Engineer: The target is Peroxisomal protein 2 from Schizosaccharomyces pombe: MTHNTMLQRFNGLLEPTHLYIVSVVAYSACNRPDKISGIAKEAMEHVGPSIYPKLREALVKSSPLVGFPRTINSLREMTTNIPPPFPDEFARAADADIDTGKRGKIYFEKTYGKVTQRVLRSMQSSSLDLANIALDYAYGKVLSFNEVVSPLETSLMIIAALVPQDVNPQLRGHLKGALNHGATKEQVMSARNIALEISKECGIQFKGDIETL

The starting antibody Fv, numbered sequentially along each chain, is: VH: EVQLVQSGAEVKKPGSSVKVSCKASGGTFSSYAISWVRQAPGQGLEWMGVIIPIFGTANYAQKFQGRVTITADESTSTAYMELSSLRSEDTAVYYCARDLWFGEDYFDYWGQGTLVTVSS VL: NFMLTQPHSVSESPGKTVTISCTRSSGSIADNYVQWYQQRPGSAPTTVIYEDNQRPSGVPDRFSGSIDSSSNSASLTISGLKTEDEADYYCQSYDSSNHEWVFGGGTKLTVL

Modelled complex:
Amino acid sequence: MTHNTMLQRFNGLLEPTHLYIVSVVAYSACNRPDKISGIAKEAMEHVGPSIYPKLREALVKSSPLVGFPRTINSLREMTTNIPPPFPDEFARAADADIDTGKRGKIYFEKTYGKVTQRVLRSMQSSSLDLANIALDYAYGKVLSFNEVVSPLETSLMIIAALVPQDVNPQLRGHLKGALNHGATKEQVMSARNIALEISKECGIQFKGDIETL
Amino acid sequence: EVQLVQSGAEVKKPGSSVKVSCKASGGTFSSYAISWVRQAPGQGLEWMGVIIPIFGTANYAQKFQGRVTITADESTSTAYMELSSLRSEDTAVYYCARDLWFGEDYFDYWGQGTLVTVSS
Amino acid sequence: NFMLTQPHSVSESPGKTVTISCTRSSGSIADNYVQWYQQRPGSAPTTVIYEDNQRPSGVPDRFSGSIDSSSNSASLTISGLKTEDEADYYCQSYDSSNHEWVFGGGTKLTVL
């Protein structure tokens, strides 16, 4: 086994900032918080200290997908092993003055385009409350806040969070949704392939092939 | 390669029920929905309903509500459509189709069809 | 429910171009994706256009789909017609209000 950096290991698949976002979120989803600080250190050395708040926000944004316990442990690994280069702040403080529910709905509709209503109906048929929580909380409060991690970067993060979970229907929607948020086909497939390779390293067992574009 | 293989032709009497199977191979069964479509002789295609295996839920066309039951068995990668209280106008070829429900909105593969003949 | 109306039949010579229309009776054709299926005699349908204008792998580029919001219709266009294109063609779209798939009535294409 080589001791390659993430940049060497996945050379040329994504620009460095996107690579590091995808990598930390994929390991978090695999319940490997022990990998996070090493990746964050590499990211700061290669990109500079400005990537630290992006990685923190990417992990925060992943929480509706990865779950709070794994996200908490991943953030703790980063903060306890790396002195934060900037003070922590309430990134969403200004959201108190806006309608985040409307922002989330617009983001959801951009993600799914013409299939929005069928996706919504499918969630509602399982649970009205869950569908409402997904729109108001996951999309409204979390995913549609794009001042630190852009819509494109958010979409790559979502792919990284979903691949380890073996949830092809939801992954399919977000592979296509990433294109709607401005990612290229190459960026989408790279994020998917990096997350898949990380998942295999972490011993994740899949029922079958992982969705592609 | 994705394949949907259906059970064989059936002859049924009015008032009885029929259950058609659709076995999927070449993909991850839980990743897709299975829709059922029928085609009476010389007629067009008519959607009957869908099963979404990951949720275990089925949705039915209003016309068939109360007479159709669609189920799935993930362990065998098989979907089933059961139509009860059969009438002569239920004579048709019944197709299953792989339905890309979450994020994409079309049928990408179809079964070979199952002829159900309802006659006394 | 809305209906999708197709011409009952169309015919054209090999090498020529045919267009099959699919008109939505209420609501906008642009609100939901339109698919096109080809069904040869005695065979199951196969997908030739999905998501308005996309071709599955293996479908030749002489098949194309389009949407016209002003006439509230979708169209399947087949250029360079071949005798093997002789089949029934169905459009399909999703009814978001009733949560049902809707098929058009079908069009029989005769090639010469």

Analyst: All structures and outcomes here are computed predictions, not measurements.

Engineer: The first design makes heavy-chain replacements S31D and L100Y. S31 hydrogen-bonds to target N168 and, through a backbone contact, R172; L100 grazes target R118 and R172. Would it bind better or worse than the start?

Analyst: Slightly worse, as predicted, so the start remains the incumbent. D31 keeps the bond to target N168 and rests against N168 and P169, but loses the R172 bond. Y100 lies against target R172. Either replacement could be responsible.

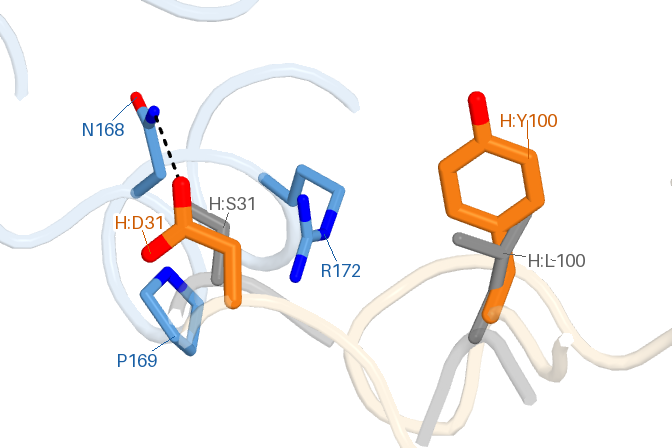
Heavy-chain S31D and L100Y, with old side chains gray, new ones orange, and target N168, P169 and R172 blue. These views use one predicted model apiece and draw its polar contacts as dashes; some don't hold up in repeat predictions, and the text doesn't count them.

Engineer: Light-chain H99 touches and hydrogen-bonds to target R121. Does binding go down after H99W?

Analyst: No, predicted binding stays level, and histidine stays. W99 lies against target Q117 and R121 without the hydrogen bond. Elsewhere, heavy-chain E104 gains a salt bridge to target K176, while heavy-chain S31 loses its bond to target N168. The gains and losses may cancel.

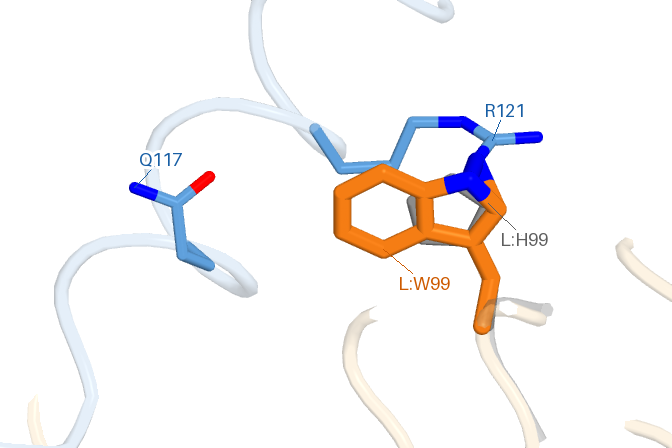
Light-chain H99W beside target Q117 and R121.

Engineer: Would heavy-chain S31D alone, replacing the serine bonded to target N168 and R172, outcompete the incumbent?

Analyst: Yes, by a slight predicted margin, and it becomes the incumbent. D31 keeps both bonds and settles against target N168 and P169, while heavy-chain L100 gains a backbone hydrogen bond to target R172. A negative charge plausibly suits that arginine's neighborhood. This also points to L100Y as the earlier liability.

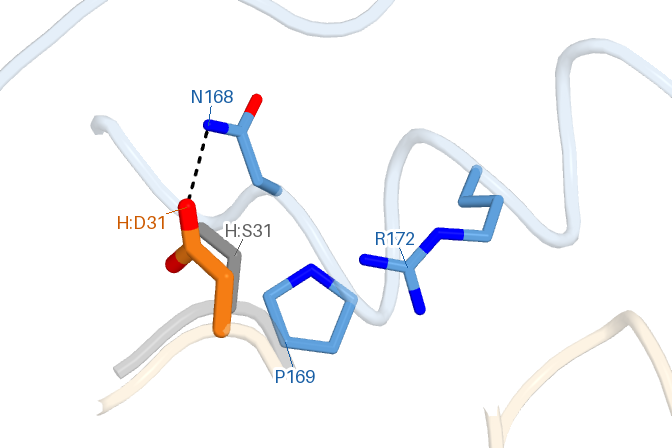
Heavy-chain S31D beside target N168, P169 and R172.

Engineer: Heavy-chain E104 rests against target R172 and K176. Does E104Y improve binding?

Analyst: Yes, predicted binding goes up, and E104Y is carried forward. Tyrosine touches the same residues, while heavy-chain G103 gains a backbone hydrogen bond to target K176. Heavy-chain L100 now presses against target R172, and heavy-chain T57 bonds to target S125. The ring probably gives the long arginine and lysine side chains a broader surface to lie on.

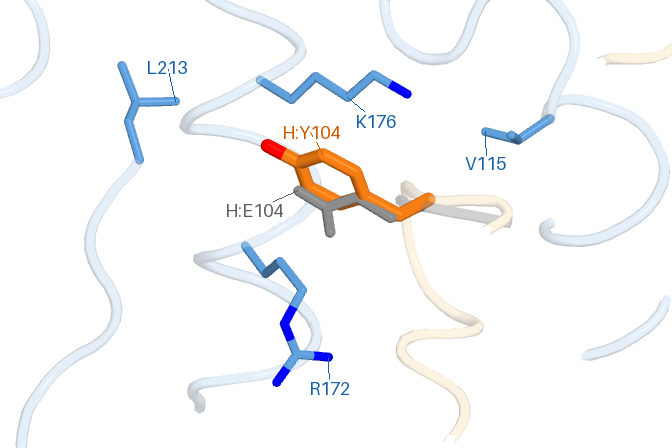
Heavy-chain E104Y among target V115, R172, K176 and L213.

Engineer: Next come heavy-chain T28R, D99E and L100P. T28 skims target K207 and G208, D99 forms a salt bridge with target R118, and L100 touches and bonds to target R172. Is affinity gained or lost?

Analyst: Neither; predicted affinity is about the same, and the incumbent stands. R28 forms a salt bridge with target D166 and touches K207. E99 keeps the bridge to target R118, while P100 touches target R172 without the backbone bond. The new bridge might offset that loss, but the effects are not separated.

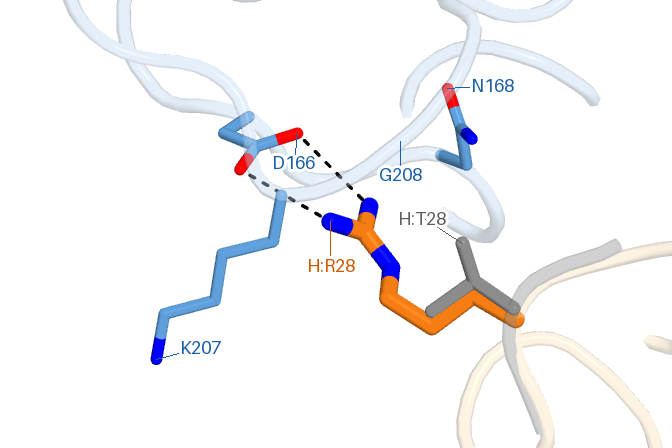
Heavy-chain T28R near target D166, N168, K207 and G208.

Engineer: What does heavy-chain T28K do to binding, given threonine's faint contact with target K207 and G208?

Analyst: It slightly weakens modelled binding and is dropped. K28 also bridges to target D166 and touches K207, but heavy-chain L100 loses its backbone bond to target R172. The bridge may barely repay the cost of drawing its charges out of water.

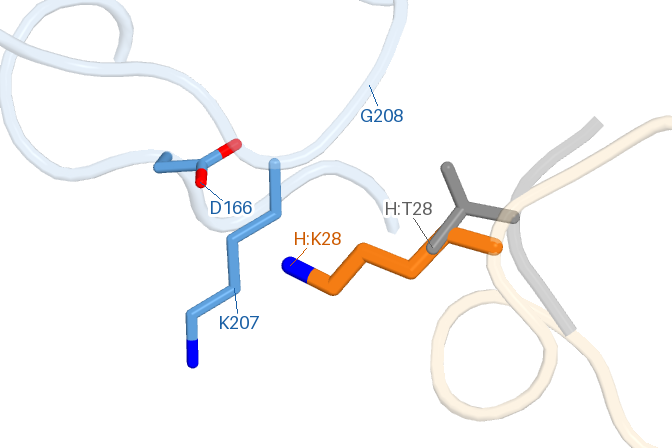
Heavy-chain T28K near target D166, K207 and G208.

Engineer: Heavy-chain W101 lies against target S122 and P169; heavy-chain D105 touches target V115 and bridges to R118. Would W101Y with D105E bind better or worse?

Analyst: Worse, the prediction says, so the incumbent holds. Y101 keeps target P169 and gains a backbone bond to R172, but leaves S122. E105 keeps target V115 but loses the R118 bridge, and heavy-chain L100 loses its hold on target R172. Glutamate may be too long for that bridge, though W101Y could share the blame.

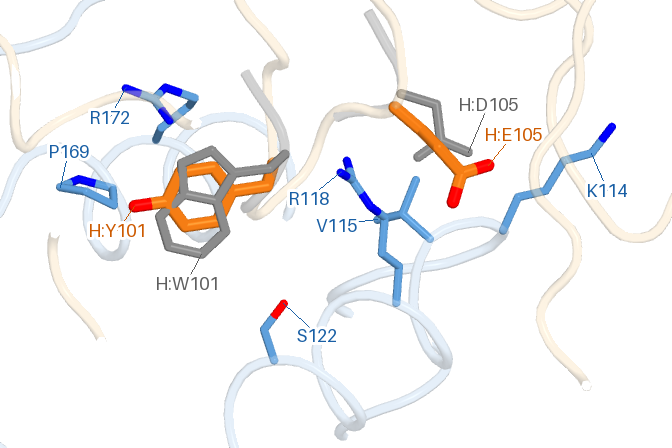
Heavy-chain W101Y and D105E among target V115, R118, S122, P169 and R172.

Engineer: Take heavy-chain T28S, W101Y and F102W. On the target, T28 skims K207 and G208, W101 meets S122 and P169, and F102 sits against Y112, V119, P169 and Q170. Would this design outcompete the incumbent?

Analyst: Plausibly not; they are predicted to be evenly matched, so nothing is adopted. W102 keeps phenylalanine's contacts, reaches target S122 and M123, and hydrogen-bonds to target Y112. Y101 keeps only target P169, and S28 has no lasting contact. The larger ring at 102 may compensate for the smaller one at 101.

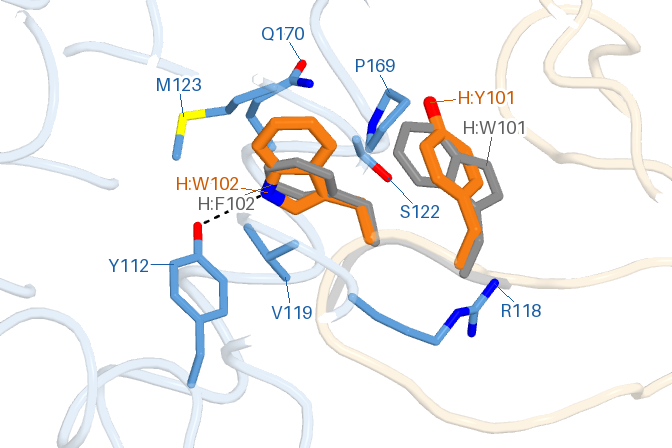
Heavy-chain F102W and W101Y among target Y112, V119, S122, M123, P169 and Q170.

Engineer: Now heavy-chain T28R, W101Y and F102W replace those same residues, along with heavy-chain V50E, where valine has no steady contact. Does binding go down?

Analyst: No, predicted binding rises slightly, and all four replacements enter the incumbent. Y101 and W102 repeat the contacts just described. R28 bridges to target D166 and touches K207, while E50 grazes target R118. Better charge matching may help, but no single replacement can take the credit.

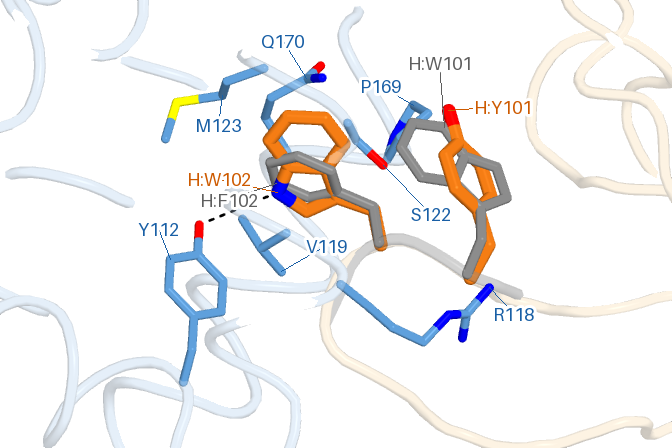
Heavy-chain F102W and W101Y beside target Y112, R118, V119, S122, M123, P169 and Q170.

Engineer: Light-chain N98 makes no lasting target contact. Would N98D outcompete the incumbent?

Analyst: Probably not; the predictions are about even, and asparagine stays. Aspartate also fails to engage the target, which likely explains the tie.

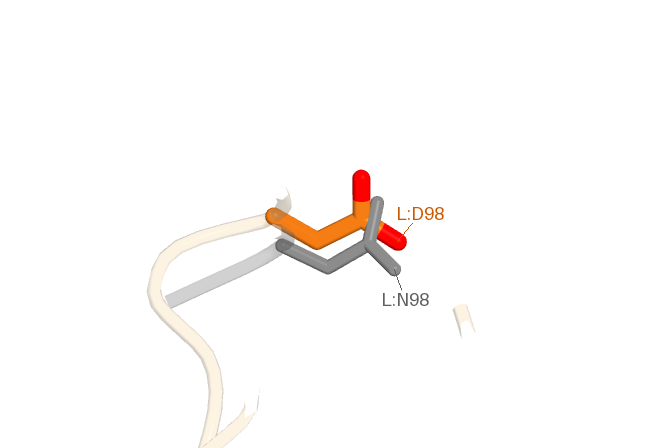
Light-chain N98D, with no target residue close enough to draw.

Engineer: Heavy-chain E50 only brushes target R118. Does reverting it with E50V improve binding?

Analyst: No, computed binding stays about the same, and E50 remains. Valine has no steady contact, so glutamate apparently contributes little by itself.

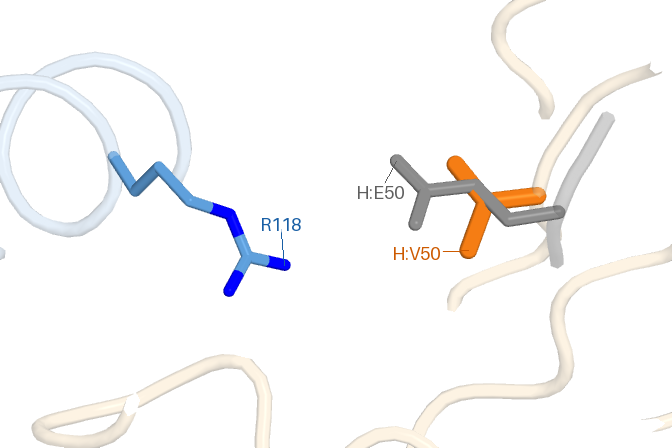
Heavy-chain E50V near target R118.

Engineer: Pair that heavy-chain E50V reversion with light-chain Y33W, whose tyrosine rests on target K114 and V115. Does the design gain or lose affinity?

Analyst: It loses predicted affinity and is set aside. W33 keeps target K114 but loses V115. Heavy-chain L100 and Y104 lose backbone bonds to target R172 and R118, respectively, though heavy-chain Y101 gains one to R172. Since E50V alone is neutral, Y33W is the likely cause, perhaps because its bulk shifts the neighboring heavy-chain loop.

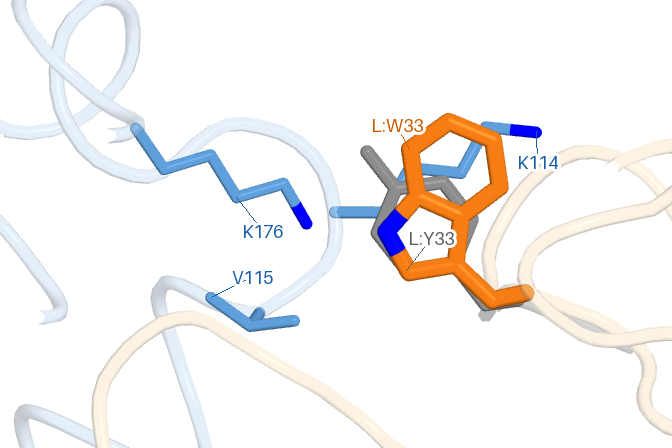
Light-chain Y33W near target K114, V115 and K176.

Engineer: Heavy-chain Y104 lies against target R172 and K176 and has a backbone bond to R118; light-chain A30 has one to target K114. What do Y104N and A30S together do?

Analyst: They weaken predicted binding, and neither is kept. S30 preserves its bond, but N104 touches only target R172. Heavy-chain G103 loses its bond to target K176, and heavy-chain Y101 shifts from target P169 to R118 and S122. Losing the ring is the likelier cause, although it is not isolated here.

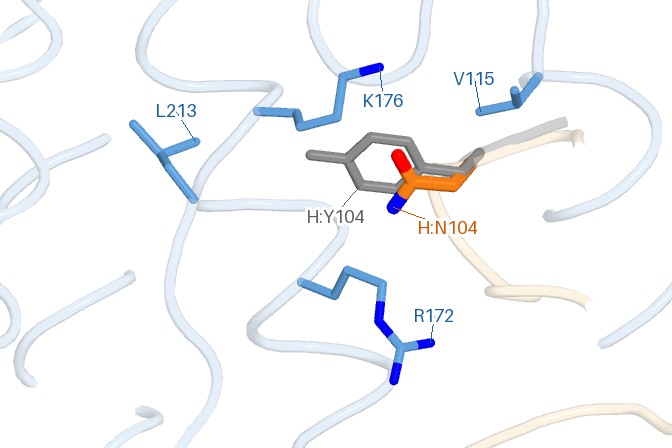
Heavy-chain Y104N among target V115, R172, K176 and L213.

Engineer: Heavy-chain R28 bridges to target D166 and touches K207. Would R28T bind better or worse?

Analyst: Neither; it is predicted to be about the same, so arginine stays. Threonine touches target K207 without the bridge, suggesting that the bridge adds little.

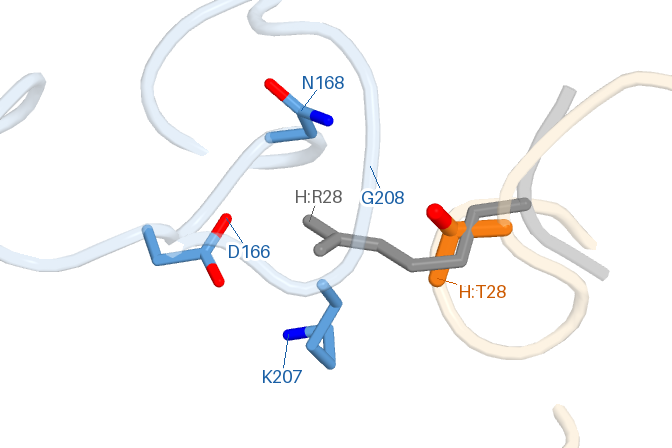
Heavy-chain R28T near target D166, N168, K207 and G208.

Engineer: Which design is best overall?

Analyst: The one carrying heavy-chain T28R, S31D, V50E, W101Y, F102W and E104Y. It is predicted to bind far better than the start, with a confidently modelled interface: VH: EVQLVQSGAEVKKPGSSVKVSCKASGGRFSDYAISWVRQAPGQGLEWMGEIIPIFGTANYAQKFQGRVTITADESTSTAYMELSSLRSEDTAVYYCARDLYWGYDYFDYWGQGTLVTVSS VL: NFMLTQPHSVSESPGKTVTISCTRSSGSIADNYVQWYQQRPGSAPTTVIYEDNQRPSGVPDRFSGSIDSSSNSASLTISGLKTEDEADYYCQSYDSSNHEWVFGGGTKLTVL

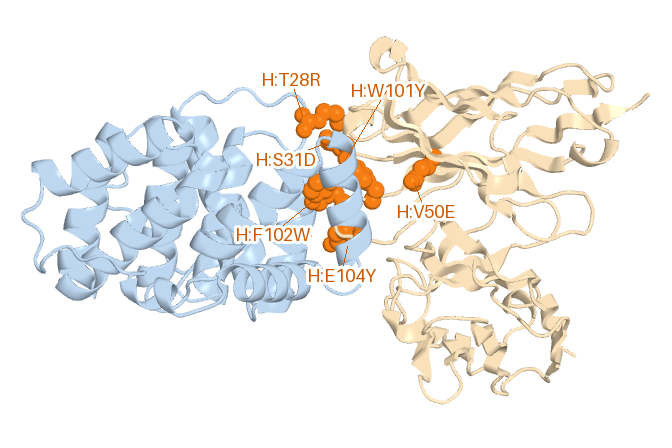
The final complex, with the target pale blue, the binder pale orange, and side chains differing from the start as orange spheres.

Engineer: What does this target want from a binder?

Analyst: The predictions favor aromatic surfaces and well-placed acids against a largely basic site. The clearest evidence supports heavy-chain tyrosine at 104, against target R172 and K176, followed by aspartate at 31, beside target N168. A large aromatic at heavy-chain 102 covers the patch around target Y112, V119 and P169, though tryptophan's advantage is never isolated.

The favored design also keeps salt bridges from heavy-chain D99 and D105 to target R118, and from light-chain E51 and D52 to target K176 and K114. Light-chain Y33 covers target K114 and V115.

Replacements at heavy-chain 28 and 50 or light-chain 98 and 99 offer little individually. The predictions lean slightly against heavy-chain T28K and, from combined replacements, against heavy-chain L100Y, Y104N and D105E and light-chain Y33W. Each of those designs loses a backbone hydrogen bond to target R172 or K176, so new contacts appear most useful when they preserve that network.